Interviewer: The target is acylphosphatase from Planctomycetota, with this sequence: MERRRVLYAGRVQGVGFRYTAERLAGAYPISGYVKNLADGRVELEAQGMGSDLDAFVDRLGLEMGGKIASATRSDLPVREGESGFEIRY

The starting antibody Fv, numbered sequentially along each chain, is: VH: EVQLVQSGAEVKKPGASVKVSCKASGYNFSSHFMHWVRQAPGQGLEWIGGIFPEVSKTFYRRKFQGRVTMTADTSTSTVYMELSSLRSEDTAVYYCARFRFLYGAYDYWGQGTLVTVSS VL: DVQVTQSPSSLSASVGDRVTITCRSSESVDSNGDVSALSWYLHKPGKAPQLLIYEASTLQSGVPDRFSGSGSGTDFTLTISSLQPEDFATYYCQQRQGWLFTFGQGTKVEIK

Designer: Every structure and outcome here is a computational prediction, and none is an experimental measurement.

Interviewer: The first step is heavy Tyr103 to Trp, where the tyrosine rests against target Arg73. What happens?

Designer: It underperforms the start in silico. Tryptophan only grazes target Arg73, and light Arg96 loses its hydrogen bond to the target Ile68 backbone. The larger ring probably fits less well, and the start remains the baseline.

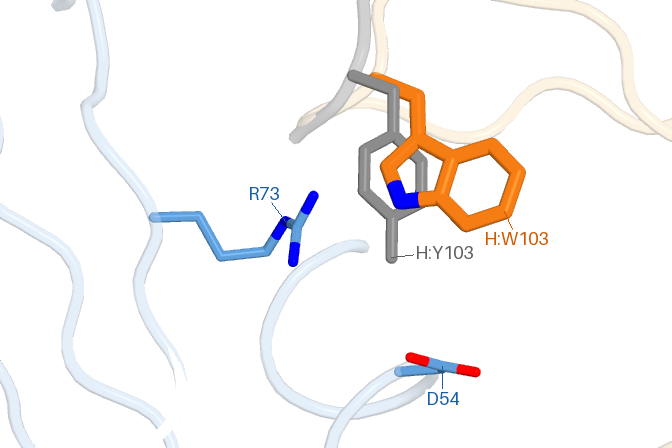
Heavy Tyr103 to Trp near target Asp54 and Arg73, with the old side chain gray, the new one orange and target residues blue. Here and below, any dashes link polar atoms that lie close in one sampled model; the description keeps to bonds found in a majority of the models.

Interviewer: What about light Asp30 to Pro? The aspartate just brushes target Ser70.

Designer: Predicted affinity rises, making this the baseline. Proline sits against target Ala69. Light Asn32 gains hydrogen bonds to target Arg41 and the Leu7 backbone, as does heavy Tyr103 to target Arg73. A less polar residue may suit this spot and help position the light-chain loop.

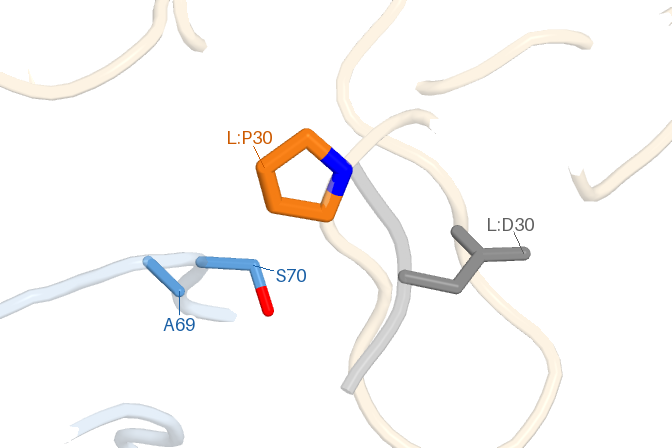
Light Asp30 to Pro, with target Ala69 and Ser70.

Interviewer: Next come heavy Phe33 to Arg and light Pro30 to Gly. The phenylalanine contacts target Asp58 and Leu62, the proline target Ala69.

Designer: The pair is far inferior by the score. Arginine forms a salt bridge with target Asp58 but leaves Leu62, and glycine makes no lasting contact. The pose shifts, and heavy His32 loses its hydrogen bond to target Asp58. Lost hydrophobic contact or a looser loop could be responsible.

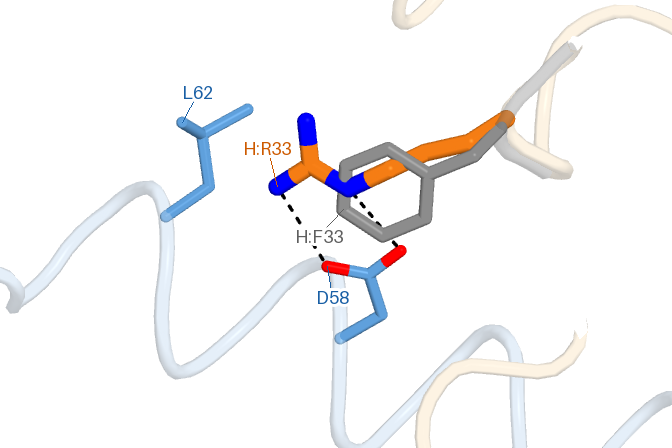
Heavy Phe33 to Arg, with target Asp58 and Leu62 and the old binder superimposed on the new pose.

Interviewer: Heavy Phe52 lies across target Asp58, Arg59 and Leu62. How does heavy Phe52 to Gln fare?

Designer: It is expected to be a much weaker binder. The complex cannot be placed reliably, so there are no new contacts to describe. Presumably a flexible amide cannot replace a broad ring against this helix.

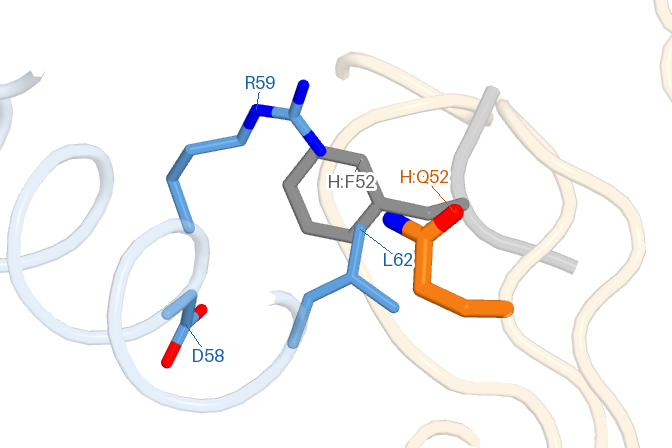
Heavy Phe52 to Gln, with target Asp58, Arg59 and Leu62.

Interviewer: And light Arg96 to Thr? The arginine hydrogen-bonds to the backbone of target Gly65, Ile68 and Ala69.

Designer: The modelled interface deteriorates sharply. Threonine has no stable contact, and light Trp99 comes away from target Leu62. Arginine's long side chain can donate hydrogen bonds to backbone carbonyls around the end of a helix, which threonine is probably too short to reach.

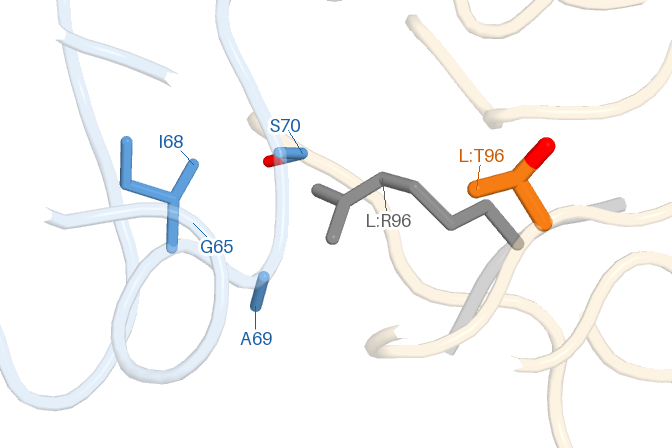
Light Arg96 to Thr, with target Gly65, Ile68, Ala69 and Ser70.

Interviewer: Light Pro30 sits against target Ala69. What does light Pro30 to Tyr do?

Designer: Predicted affinity is about level, so proline stays. Tyrosine touches target Gly10 as well as Ala69, but the hydrogen bonds to target Arg73 and the Leu7 backbone disappear. The added surface may simply offset those losses.

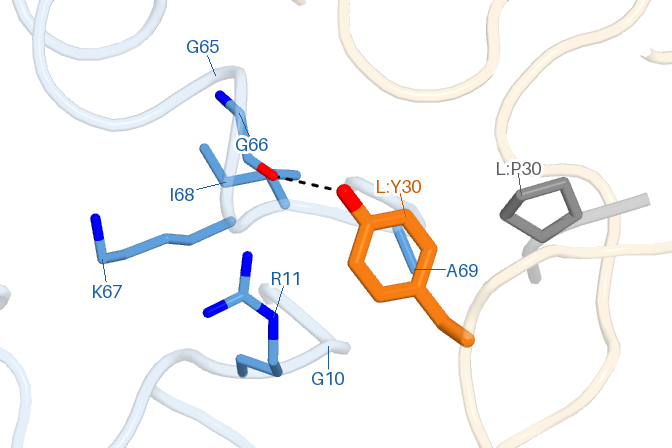
Light Pro30 to Tyr near target Gly10 and Ala69, with the old binder superimposed on the new pose.

Interviewer: Take heavy Arg100 to Asp. The arginine has a salt bridge with target Asp54.

Designer: Predicted affinity falls steeply. The bridge is gone, and the new carboxylate lies near target Asp58. Attraction to this acidic stretch of helix has probably turned into repulsion.

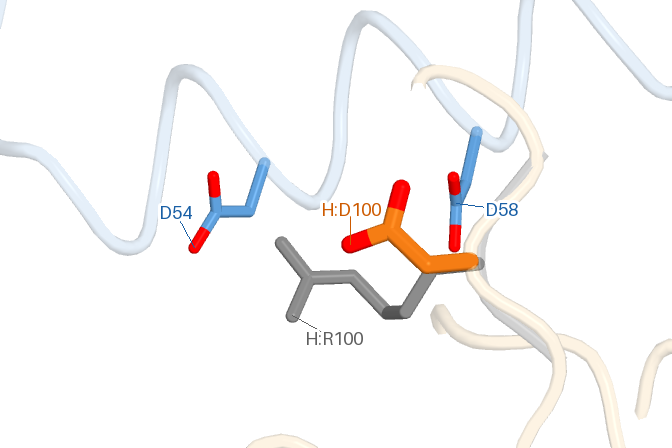
Heavy Arg100 to Asp, with target Asp54 and Asp58.

Interviewer: What about heavy Phe33 to Lys, replacing the ring that meets target Asp58 and Leu62?

Designer: It underperforms badly in silico, with no dependable placement on the target. Because this mutation comes alone, it suggests that a positive charge cannot substitute for the ring here, despite the nearby aspartate.

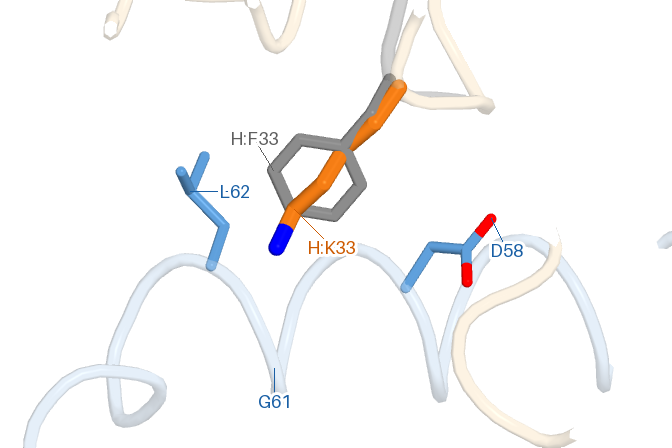
Heavy Phe33 to Lys, with target Asp58, Gly61 and Leu62.

Interviewer: Now heavy Phe101 to Tyr with light Ser31 to Gln. The phenylalanine covers target Gly61, Gly65 and Ile68, and its backbone hydrogen-bonds to target Asp58. The serine has a backbone hydrogen bond with target Ser70.

Designer: This variant is far inferior by the score. Glutamine keeps its backbone bond. Tyrosine keeps the ring contacts but loses the bond to target Asp58, while light Arg96 loses its bonds to target Gly65 and Ile68. The added hydroxyl may crowd a close fit, though neither mutation is isolated.

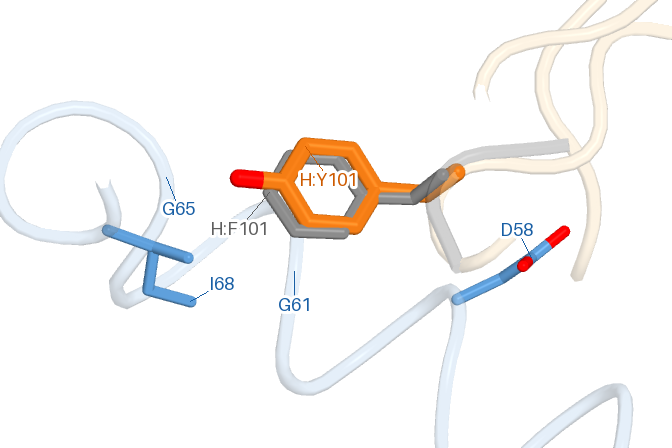
Heavy Phe101 to Tyr, with target Asp58, Gly61, Gly65 and Ile68.

Interviewer: The next step pairs heavy Ser31 to Arg with heavy Gly104 to Ala. The serine touches target Ala55, while the glycine has no consistent partner.

Designer: The pair outperforms the baseline in silico, and both mutations carry forward. Arginine keeps target Ala55 and reaches Tyr28, while alanine makes no regular contact. Heavy His32 also gains contact with target Ala55, and heavy Phe101 with target Asp58. Longer reach or a stiffer loop could explain the gain.

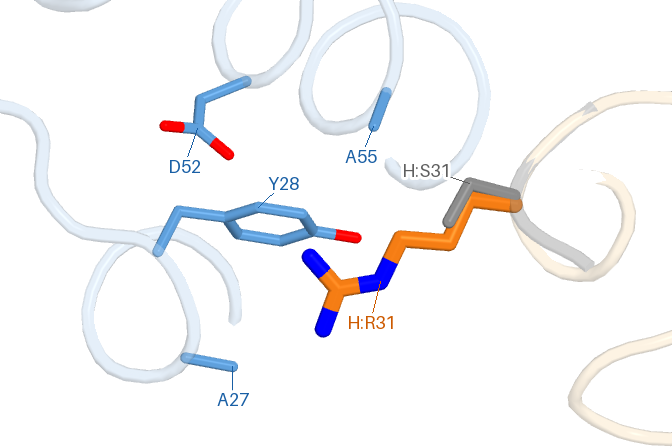
Heavy Ser31 to Arg, with target Ala27, Tyr28, Asp52 and Ala55.

Interviewer: How about heavy Phe99 to Leu with light Arg96 to His? The phenylalanine skims target Asp58, and the arginine bonds to the backbone of target Ile68 and Ala69.

Designer: A much weaker binder is expected. Leucine still skims target Asp58, but histidine has no lasting contact, and heavy Arg100 lies less snugly against target Asp54. Losing the arginine is a plausible cause, given the threonine result, though leucine may contribute.

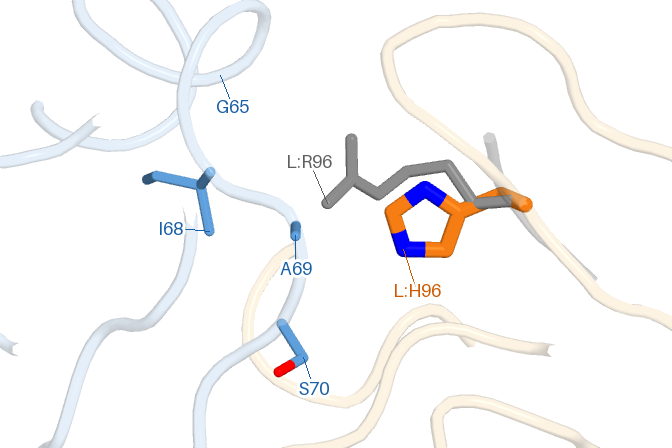
Light Arg96 to His, with target Gly65, Ile68, Ala69 and Ser70.

Interviewer: What follows from heavy Ala105 to Ile? The alanine has no regular contact with the target.

Designer: The modelled interface improves, and this becomes the baseline. Isoleucine has no regular contact either. Light Glu55 gains a hydrogen bond to target Thr72, while heavy Leu102 leaves target Val57 and light Ser31 loses its bond to target Ser70. These contacts don't clearly explain the gain, which may be indirect.

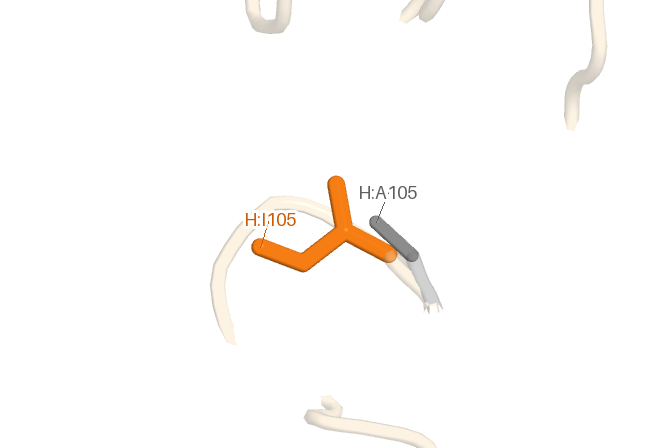
Heavy Ala105 to Ile, with no target residue near enough to show.

Interviewer: Consider heavy Phe59 to Gln with light Arg96 to Tyr. The ring touches target Leu62, and the arginine bonds to the backbone of target Gly65, Ile68 and Ala69.

Designer: There is a large fall in predicted affinity. Glutamine loses target Leu62, and tyrosine bonds only to target Gly65. Light Asn32 also loses hydrogen bonds to target Leu7, Arg41 and Ser70. Both mutations remove contacts, so either could be responsible.

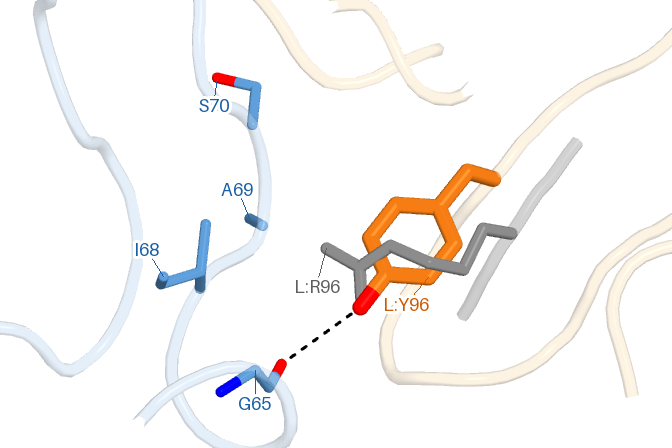
Light Arg96 to Tyr, with target Gly65, Ile68, Ala69 and Ser70.

Interviewer: And heavy His32 to Ser with heavy Tyr106 to Phe? The histidine touches target Asp54 and Ala55 and hydrogen-bonds to Asp58. The tyrosine has no consistent partner.

Designer: By the score they roughly tie with the baseline, which stays. Serine only brushes target Asp58, phenylalanine finds no stable contact, and light Trp99 picks up target Gly61. The histidine's contacts seem dispensable, unless the other changes compensate.

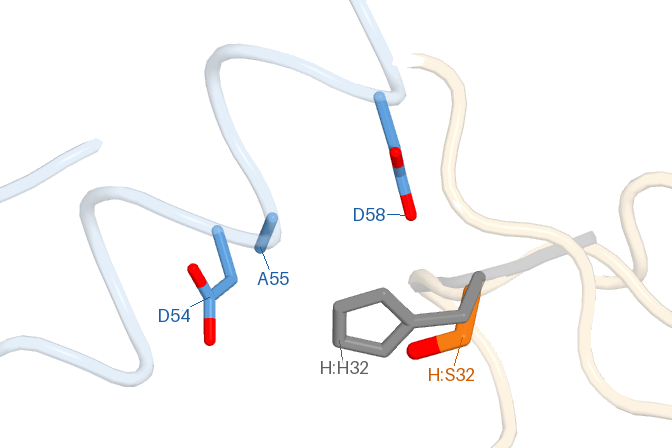
Heavy His32 to Ser, with target Asp54, Ala55 and Asp58.

Interviewer: Heavy Phe59 rests on target Leu62. What about heavy Phe59 to Trp?

Designer: Predicted affinity hardly moves, and phenylalanine is kept. Tryptophan meets the same leucine, suggesting that either ring supplies enough hydrophobic surface.

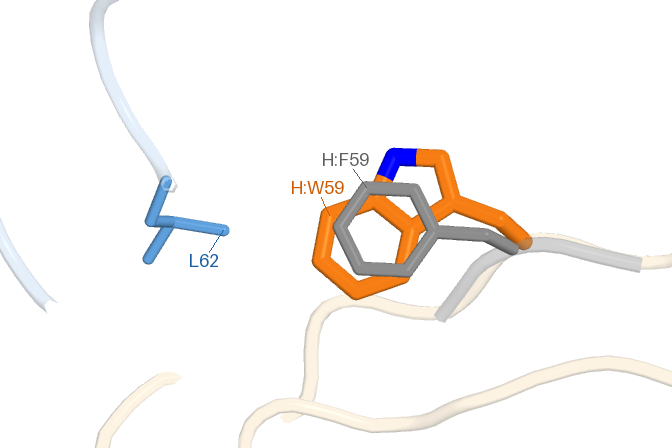
Heavy Phe59 to Trp, with target Leu62.

Interviewer: How does heavy Phe52 to Thr compare? That ring spans target Asp58, Arg59 and Leu62.

Designer: The modelled interface deteriorates greatly. Threonine retains only target Leu62, and heavy Arg31 loses target Tyr28. As with glutamine, the likely problem is too little flat, nonpolar surface against the helix.

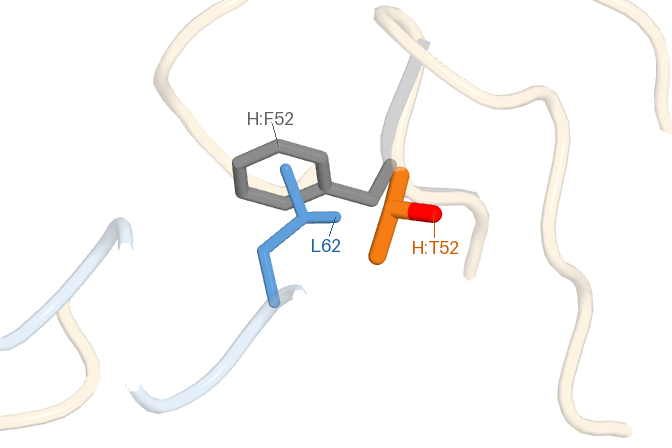
Heavy Phe52 to Thr, with target Leu62 and the old binder superimposed on the new pose.

Interviewer: What about heavy Phe52 to Leu with light Arg96 to Tyr? They replace that same ring and the arginine bonded to target Gly65, Ile68 and Ala69.

Designer: Together they underperform by a wide margin in silico. Leucine holds target Arg59 and Leu62 but misses Asp58, and tyrosine merely grazes target Ile68. Contacts also rearrange around heavy His32, Phe101 and Leu102. Both replacements may lack the necessary shape, but their effects cannot be separated.

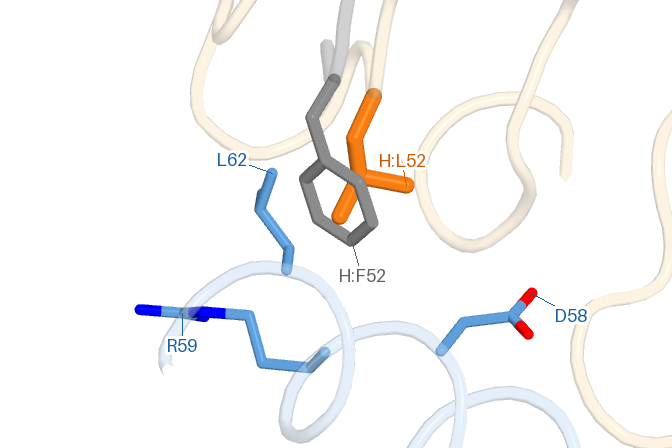
Heavy Phe52 to Leu, with target Asp58, Arg59 and Leu62.

Interviewer: And heavy Lys57 to Tyr, where the lysine lies against target Leu62?

Designer: It is expected to bind about equally well, so lysine stays. Tyrosine touches the same leucine, which suggests that carbon surface matters more here than charge.

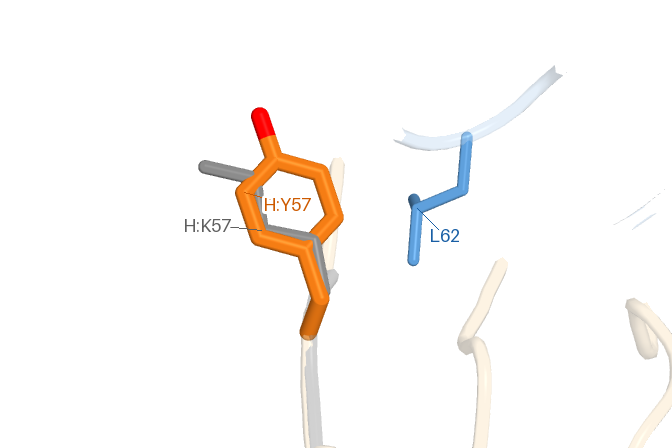
Heavy Lys57 to Tyr, with target Leu62.

Interviewer: Which design comes out best overall?

Designer: The one carrying light Asp30 to Pro, heavy Ser31 to Arg, heavy Gly104 to Ala and heavy Ala105 to Ile. It is far superior to the start by the score, and its interface is confidently predicted. Its sequence is: VH: EVQLVQSGAEVKKPGASVKVSCKASGYNFSRHFMHWVRQAPGQGLEWIGGIFPEVSKTFYRRKFQGRVTMTADTSTSTVYMELSSLRSEDTAVYYCARFRFLYAIYDYWGQGTLVTVSS VL: DVQVTQSPSSLSASVGDRVTITCRSSESVPSNGDVSALSWYLHKPGKAPQLLIYEASTLQSGVPDRFSGSGSGTDFTLTISSLQPEDFATYYCQQRQGWLFTFGQGTKVEIK

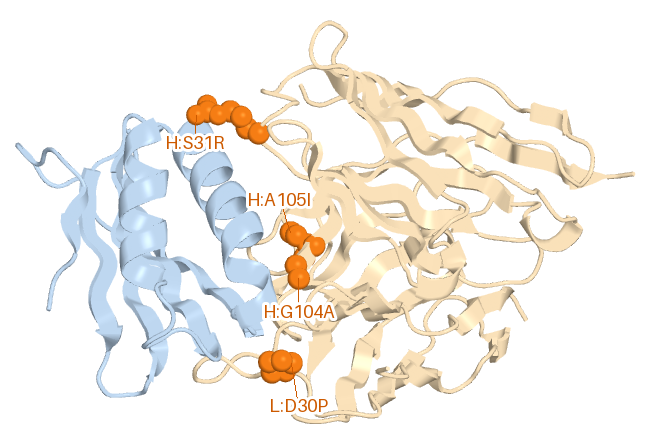
The whole final complex, with the target pale blue, the binder pale orange and side chains that differ from the start as orange spheres.

Interviewer: So what does this target want from a binder?

Designer: The predictions favor aromatic rings at heavy 33 and 52, against the target helix bearing Asp58 and Leu62. Heavy Phe101 covers target Gly61, Gly65 and Ile68, with light Trp99 alongside. They also favor arginine at heavy 100, pairing with target Asp54, and at light 96, reaching the target backbone at Gly65, Ile68 and Ala69.

Around that core, they prefer proline or tyrosine to aspartate at light 30. In the best design, light Asn32 hydrogen-bonds to the target's strands and heavy Arg31 forms a salt bridge with target Asp52, though that arginine's benefit is seen only together with heavy Ala104. Isoleucine is favored at heavy 105 without steady contact of its own, while heavy 57 tolerates tyrosine and heavy 59 tryptophan.

They disfavor polar or charged replacements for the rings at heavy 33 and 52, an acid at heavy 100, a short side chain at light 96, and tryptophan at heavy 103.